Target, a DUF6318 domain-containing protein from Arthrobacter (possibly a single domain of it): MQSKEGLEAFARYWYDLINYGFETGDVDPIKAISGPECVVCDNFYRMVASGYKDEDWISGGALVVQGVSSEYVLTPEGRYQVLIQNAQEASEYYGPGVFYGTREGYPEPGVQIIEARYRADGWYAERVDTISG

Starting nanobody: EVQLVESGGGVVQPGGSLRLSCAASGSISSNNIMAWYRQAPGKQRELVALISPRGSTMSADSVKGRFTISRVNAKDTVYLQMNSLRPEDTALYYCYMYLTLDGSAYQYWGQGTLVTVSS

The predicted pose of the binder on its target:
Amino acid sequence: MQSKEGLEAFARYWYDLINYGFETGDVDPIKAISGPECVVCDNFYRMVASGYKDEDWISGGALVVQGVSSEYVLTPEGRYQVLIQNAQEASEYYGPGVFYGTREGYPEPGVQIIEARYRADGWYAERVDTISG
Amino acid sequence: EVQLVESGGGVVQPGGSLRLSCAASGSISSNNIMAWYRQAPGKQRELVALISPRGSTMSADSVKGRFTISRVNAKDTVYLQMNSLRPEDTALYYCYMYLTLDGSAYQYWGQGTLVTVSS
């Protein structure tokens, strides 16, 4: 929906797709709604590709959204800003019969910003950054 | 380019109050987000509070109910009202701005203002 409520719902859905990638190794859904200016996405794509190489997999790493806030104000570039306060659980890396190790998450919440554009097919995350990050 | 200048730091007893100010100048787009961060000795810099262009706020749990962030856009100034101060609030407090301009994102930091809470 092209509204404040729709943008905030999109932001939550965006993190659902990140978590889907951690759970399954499938990053195509998140790529479909994220642009090349999503710096955090590039790191995510590489992490999932590495963790799901061959028969390896990732356990954990869930991003927990604790708050979403948008003033629904258009930037000069034609984007809307939404702020997300989230934390991340620790993740574990496995292969068949092998435990490679643990990657710490961030249990202390941080803040990320999505700058999104409403396109004919819905919201699109053009930029995603970590605030002071 | 944006410059941020903090003021209002000082020494105060527990239970006291201080008001920090941060004046911004330079090439400021209206979509800027302003915040206060703090760094205590030996600790990582942490978010205290942030404020969006139209006044929506987020705050760290440790300061909720005691600190209030506000802004006056006509002056490009952000404030932090700090009440019920505790010794653990002692830190160097930094003003921060995030903005996007001409398709790029920029982050700016002030020099910091020292707040000391001691009996």

The site was a set of target strands and their adjoining loops. The nanobody's CDR1 and CDR2 lay against target E71, V73, T75, Q81, L83 and V111. CDR3 and nearby framework residues met target E77, I113, E115 and the C-terminal stretch from R127 onward. Residues are numbered sequentially along each chain, not by an antibody scheme.

All structures and outcomes here were computed, with each effect judged by comparing predicted interfaces, and none was measured. Every trial modified the baseline, meaning the best design up to that point.

Trial 1 made the substitution R54->Y in CDR2, and the variant ranked worse. The arginine had rested against target E71 and V73, with a backbone hydrogen bond to E71. Tyrosine touched both residues and reached target T75, but the backbone bond disappeared, as did the contacts of binder I33 with target L83 and binder S52 with E71. A slight shift of the loop, along with the loss of a positive charge beside the glutamate, may have outweighed the added contact.

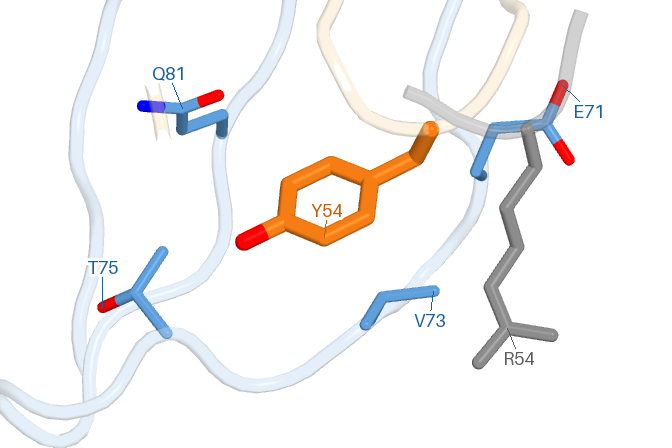
R54->Y beside target E71, V73, T75 and Q81, with the old side chain in gray, the new one in orange and target residues in blue. Here and below, any dashes link polar atoms that lie close in one sampled model; the description keeps to bonds found in a majority of the models.

In trial 2, Y98->F in CDR3 was predicted to diminish binding. The tyrosine had lain against target I113, D129 and I131 and formed a hydrogen bond with D129. With only its hydroxyl removed, the nanobody was modelled in a different pose, placing the ring against target G67, V68, S69 and L83. This suggests that the hydroxyl helped set the binder's orientation.

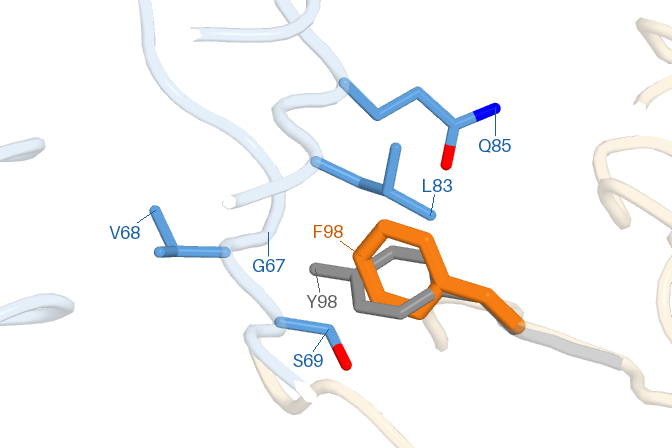
Y98->F with target G67, V68, S69, L83 and Q85, the old binder overlaid on the new pose.

Trial 3 tested L50->Y in CDR2, which came out far behind in the prediction. Leucine had made a hydrophobic contact with target L83, whereas the tyrosine variant could not be placed reliably on the target. A large, rigid ring with a polar tip probably did not fit the space there.

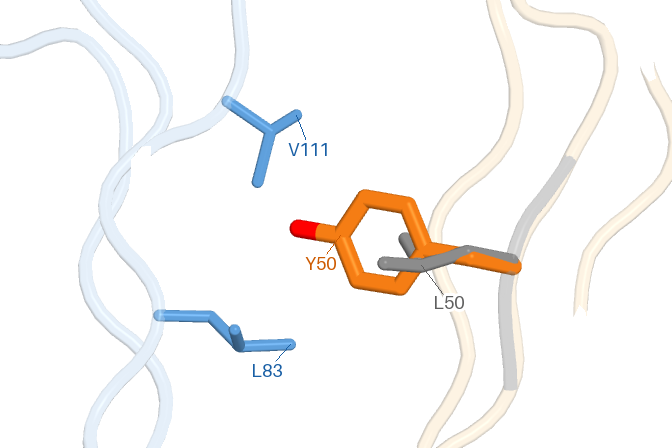
L50->Y near target L83 and V111, with the variant overlaid on the earlier design's pose.

G103->S, the CDR3 substitution of trial 4, ranked about level with the baseline and was not kept. Glycine had formed backbone hydrogen bonds to target E77 and R127, and serine preserved the one to R127. Elsewhere, binder Y37 gained a bond to the backbone of target I131, and binder L50 moved from target L83 to V111. The E77 bond appeared dispensable, or was offset by these changes.

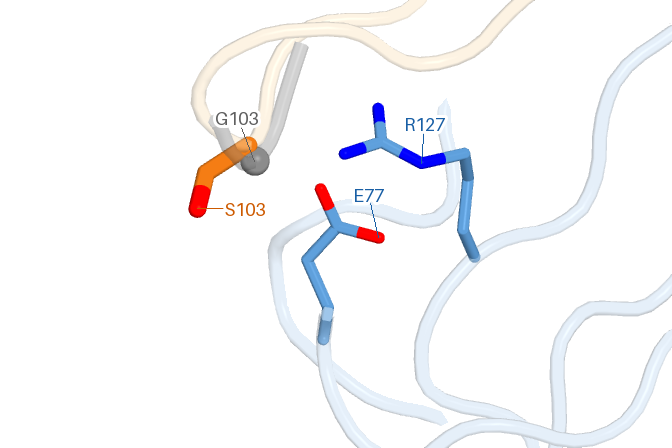
G103->S with target E77 and R127.

With A105->L in trial 5, the design ranked far worse. This CDR3 alanine had sat against target R127, and the leucine variant yielded no dependable model of the complex. A methyl group can lie close along an arginine side chain, and the longer, branched leucine may have pushed the loop away.

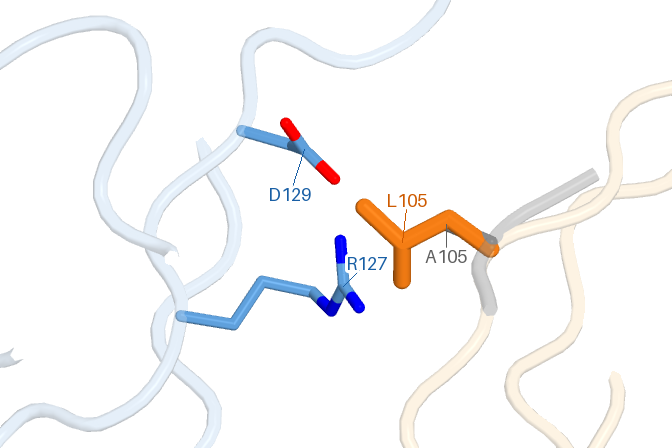
A105->L near target R127 and D129, with the variant superimposed on the earlier design's pose.

Trial 6 introduced Q107->H in CDR3 and was predicted to bind more tightly. Glutamine had offered a hydrogen bond to the backbone of target S132. Histidine instead bonded to target D129 and the backbone of G133, while also lying against G133. Binder Y96 gained a bond to the backbone of target I131, although binder Y37 lost its bond to S132. A flat ring able to donate and accept hydrogen bonds plausibly suited the exposed backbone of the target's tail. Q107->H entered the baseline.

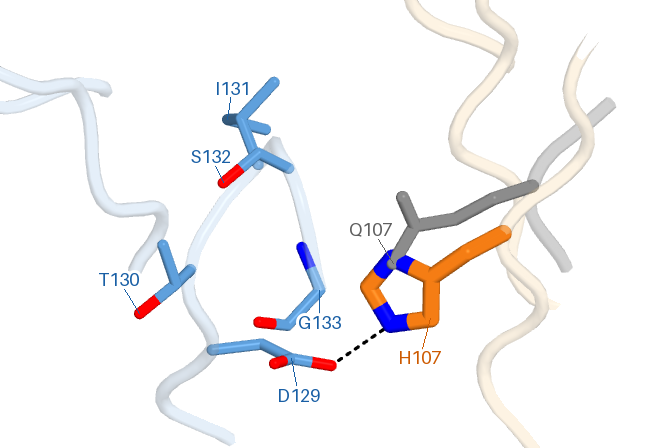
Q107->H with target D129, T130, I131, S132 and G133.

Trial 7 combined N31->L/L50->V, and the pair came out ahead in the prediction. In CDR1, N31 had touched target T75 and P76 and made a backbone hydrogen bond to Q81. Leucine gave up that bond and settled against target V73 and T75, whose methyl groups offer a reasonable surface for a nonpolar side chain. At binder position 50, the smaller valine kept the contact that leucine by then made with target V111. Binder S59 also gained a backbone bond to target Q85. Both substitutions were carried forward, and neither can be credited alone.

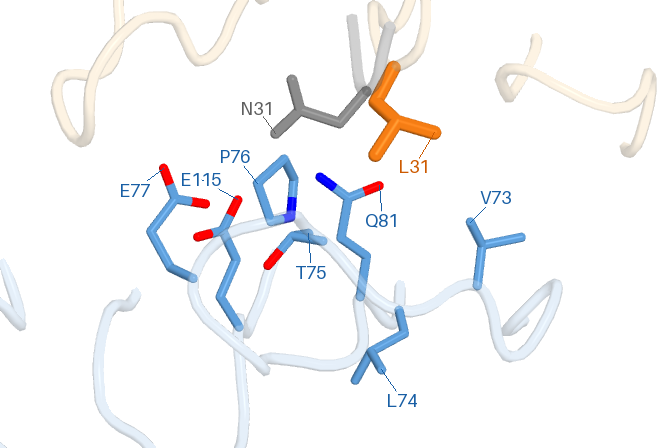
N31->L with target V73, L74, T75, P76, E77, Q81 and E115.

Y96->L, in trial 8, was predicted to boost binding. The CDR3 tyrosine had lain against target I131 and S132 and bonded to the S132 backbone. Leucine maintained the packing without the bond. Around it, binder Y98 regained its hydrogen bond to target D129 and binder H107 added one to the backbone of target T130, while binder V50 lost touch with target V111. The smaller aliphatic side chain may have let the target's tail settle better against CDR3. The baseline now included Y96->L.

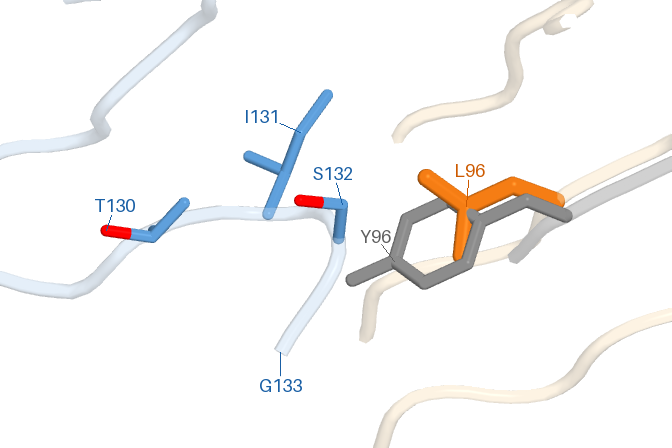
Y96->L with target T130, I131, S132 and G133.

Trial 9 placed S52->M in CDR2, with essentially no predicted change in binding. Serine had touched target E71, and methionine extended the contact to target S69 and L83. The flexible side chain was accommodated, but covering more surface brought no evident benefit, so S52 stayed.

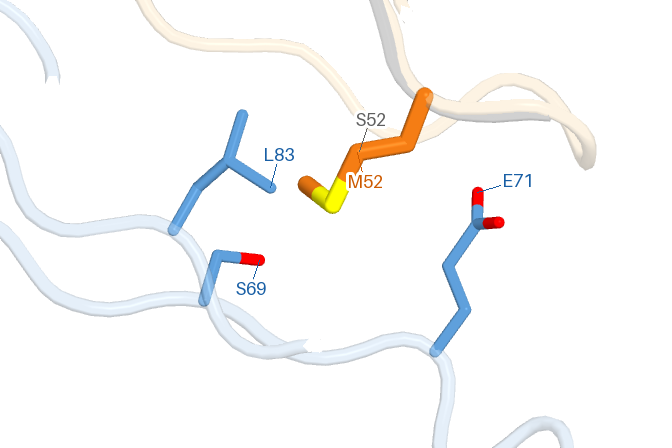
S52->M with target S69, E71 and L83.

In trial 10, A35->I at the end of CDR1 ranked far worse. Alanine had only grazed target I131, whereas isoleucine packed against it. The contacts do not explain the loss, since this looks like a favorable hydrophobic pairing. One possibility is that the β-branched side chain crowded its neighbors within the binder.

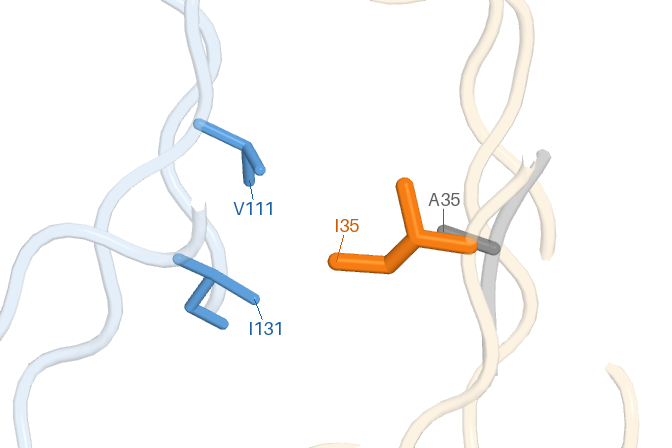
A35->I with target V111 and I131.

The S56->H variant of trial 11 was predicted to bind much more weakly. This CDR2 serine had held target E71 through both backbone and side-chain hydrogen bonds. Histidine still touched E71 but made neither bond, and binder H107 lost its bond to the backbone of target T130. A new bond from binder S52 to E71 did not make up the difference. The short hydroxyl side chain seemed to fit the glutamate in a way the ring could not.

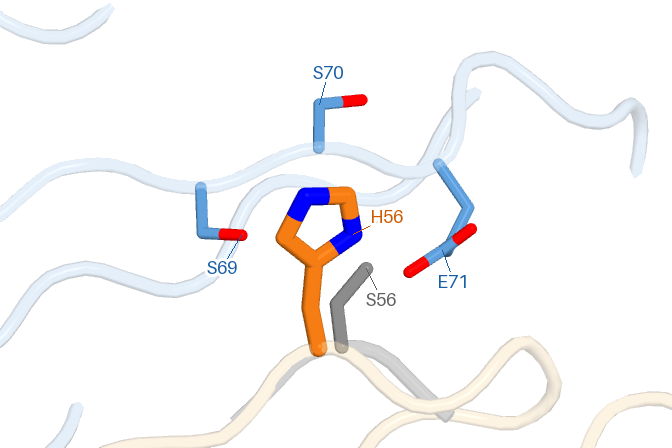
S56->H with target S69, S70 and E71.

Trial 12 tried I33->R in CDR1, which fell far behind the baseline in the prediction. Isoleucine had packed against target L83, and with arginine no convincing pose emerged. The likely cost was forcing a long, charged side chain onto a hydrophobic part of the target's strands.

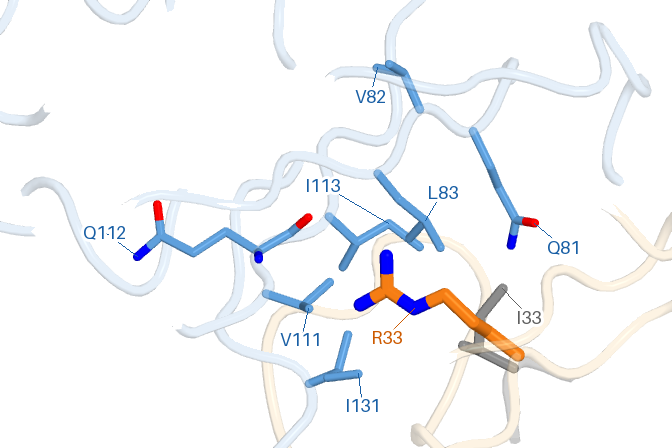
I33->R near target Q81, V82, L83, V111, Q112, I113 and I131, with the variant overlaid on the earlier design's pose.

P53->K/R54->K, tested together in trial 13, was predicted to diminish binding sharply. In CDR2, the proline had only brushed target E71 and Q81, and its replacement found no consistent partner. K54 stayed against target E71 and V73 but lacked the backbone bond to E71, as Y54 had in trial 1. Binder L31 also lost target V73, and binder T100 lost its hydrogen bond to target E115. Keeping a positive charge at position 54 was not enough in this pair, though the loss cannot be assigned to either lysine.

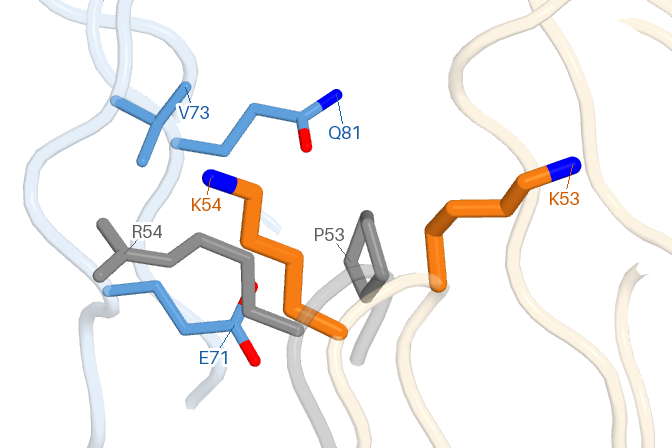
P53->K/R54->K with target E71, V73 and Q81.

Trial 14 paired G103->W/H107->V in CDR3 and ranked far worse. G103 had made a backbone bond to target R127, while H107 had bonded to the backbone of target T130, I131 and G133 and lain along the tail. The variant had no trustworthy pose. Tryptophan may have been too bulky where serine had been tolerated, and valine has no side-chain hydrogen bonds to offer. Either or both could have been responsible.

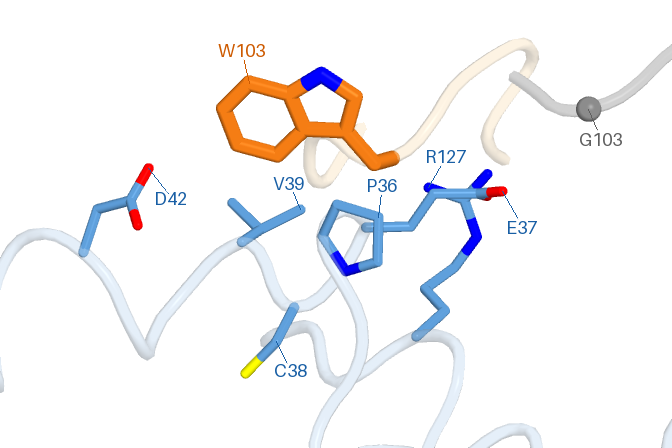
G103->W near target P36, E37, C38, V39, D42 and R127, with the variant superimposed on the earlier design's pose.

In trial 15, S59->K in CDR2 left predicted binding about where it was. Both residues bonded to target Q85 through their own backbone, which probably explains why the side chain mattered little. Added contacts from binder V50 to target V111 and I131, and from binder M58 to target V68, gave no clear advantage. S59 was retained.

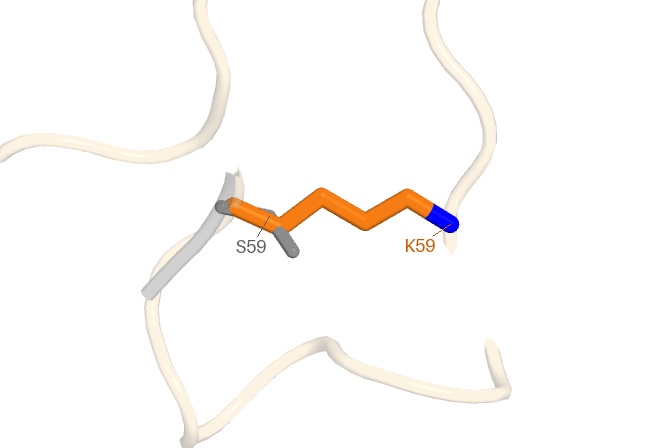
S59->K, with no target residue close enough to be drawn.

Trial 16 made P53->G, which came out roughly even in the prediction and was not adopted. Proline had made marginal contact with target E71 and Q81, and glycine only with E71. The proline's rigidity therefore seemed unnecessary for this CDR2 loop, although that does not show that the lysine of trial 13 was harmless.

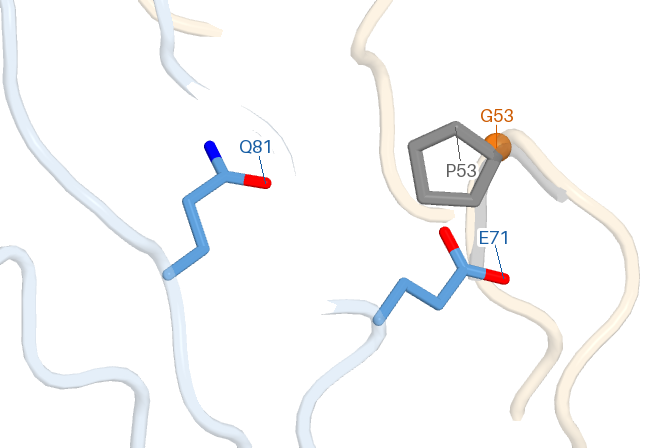
P53->G with target E71 and Q81.

The best design overall was the baseline reached in trial 8, carrying N31->L/L50->V/Y96->L/Q107->H. It ranked far better than the starting nanobody, and its interface was predicted with confidence.

Final sequence: EVQLVESGGGVVQPGGSLRLSCAASGSISSLNIMAWYRQAPGKQRELVAVISPRGSTMSADSVKGRFTISRVNAKDTVYLQMNSLRPEDTALYYCLMYLTLDGSAYHYWGQGTLVTVSS

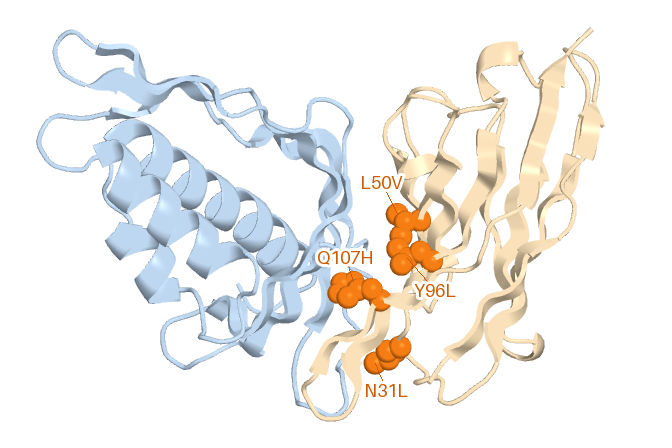
The final complex, with the target in pale blue, the binder in pale orange and side chains that differ from the start as orange spheres.

For this target, the predictions favor a binder that holds both E71 and the C-terminal stretch, with modestly sized hydrophobic residues between them. At target E71, they favor the backbone hydrogen bonds of binder R54, G55 and S56, together with the short hydroxyl side chain at 56. Along the tail, they favor a tyrosine at binder 98 bonding to target D129, a leucine at 96 against I131 and S132, and a histidine at 107 bonding to the exposed backbone. Target R127 is best met by small residues, glycine or serine at binder 103 and alanine at 105.

On the nonpolar surface, the preferred design had binder I33 on target L83 and binder L31 on target V73 and T75, the latter tested only alongside V50. Binder positions 52, 53 and 59 each accepted a substitution without gain. The predictions argue against added bulk at binder 35, 50, 56 and 105, arginine at 33, loss of the hydroxyl at 98, and changes that break the CDR2 backbone bonds to E71. Binder E46 remained close to the like-charged target E108, a possible repulsion that no trial examined.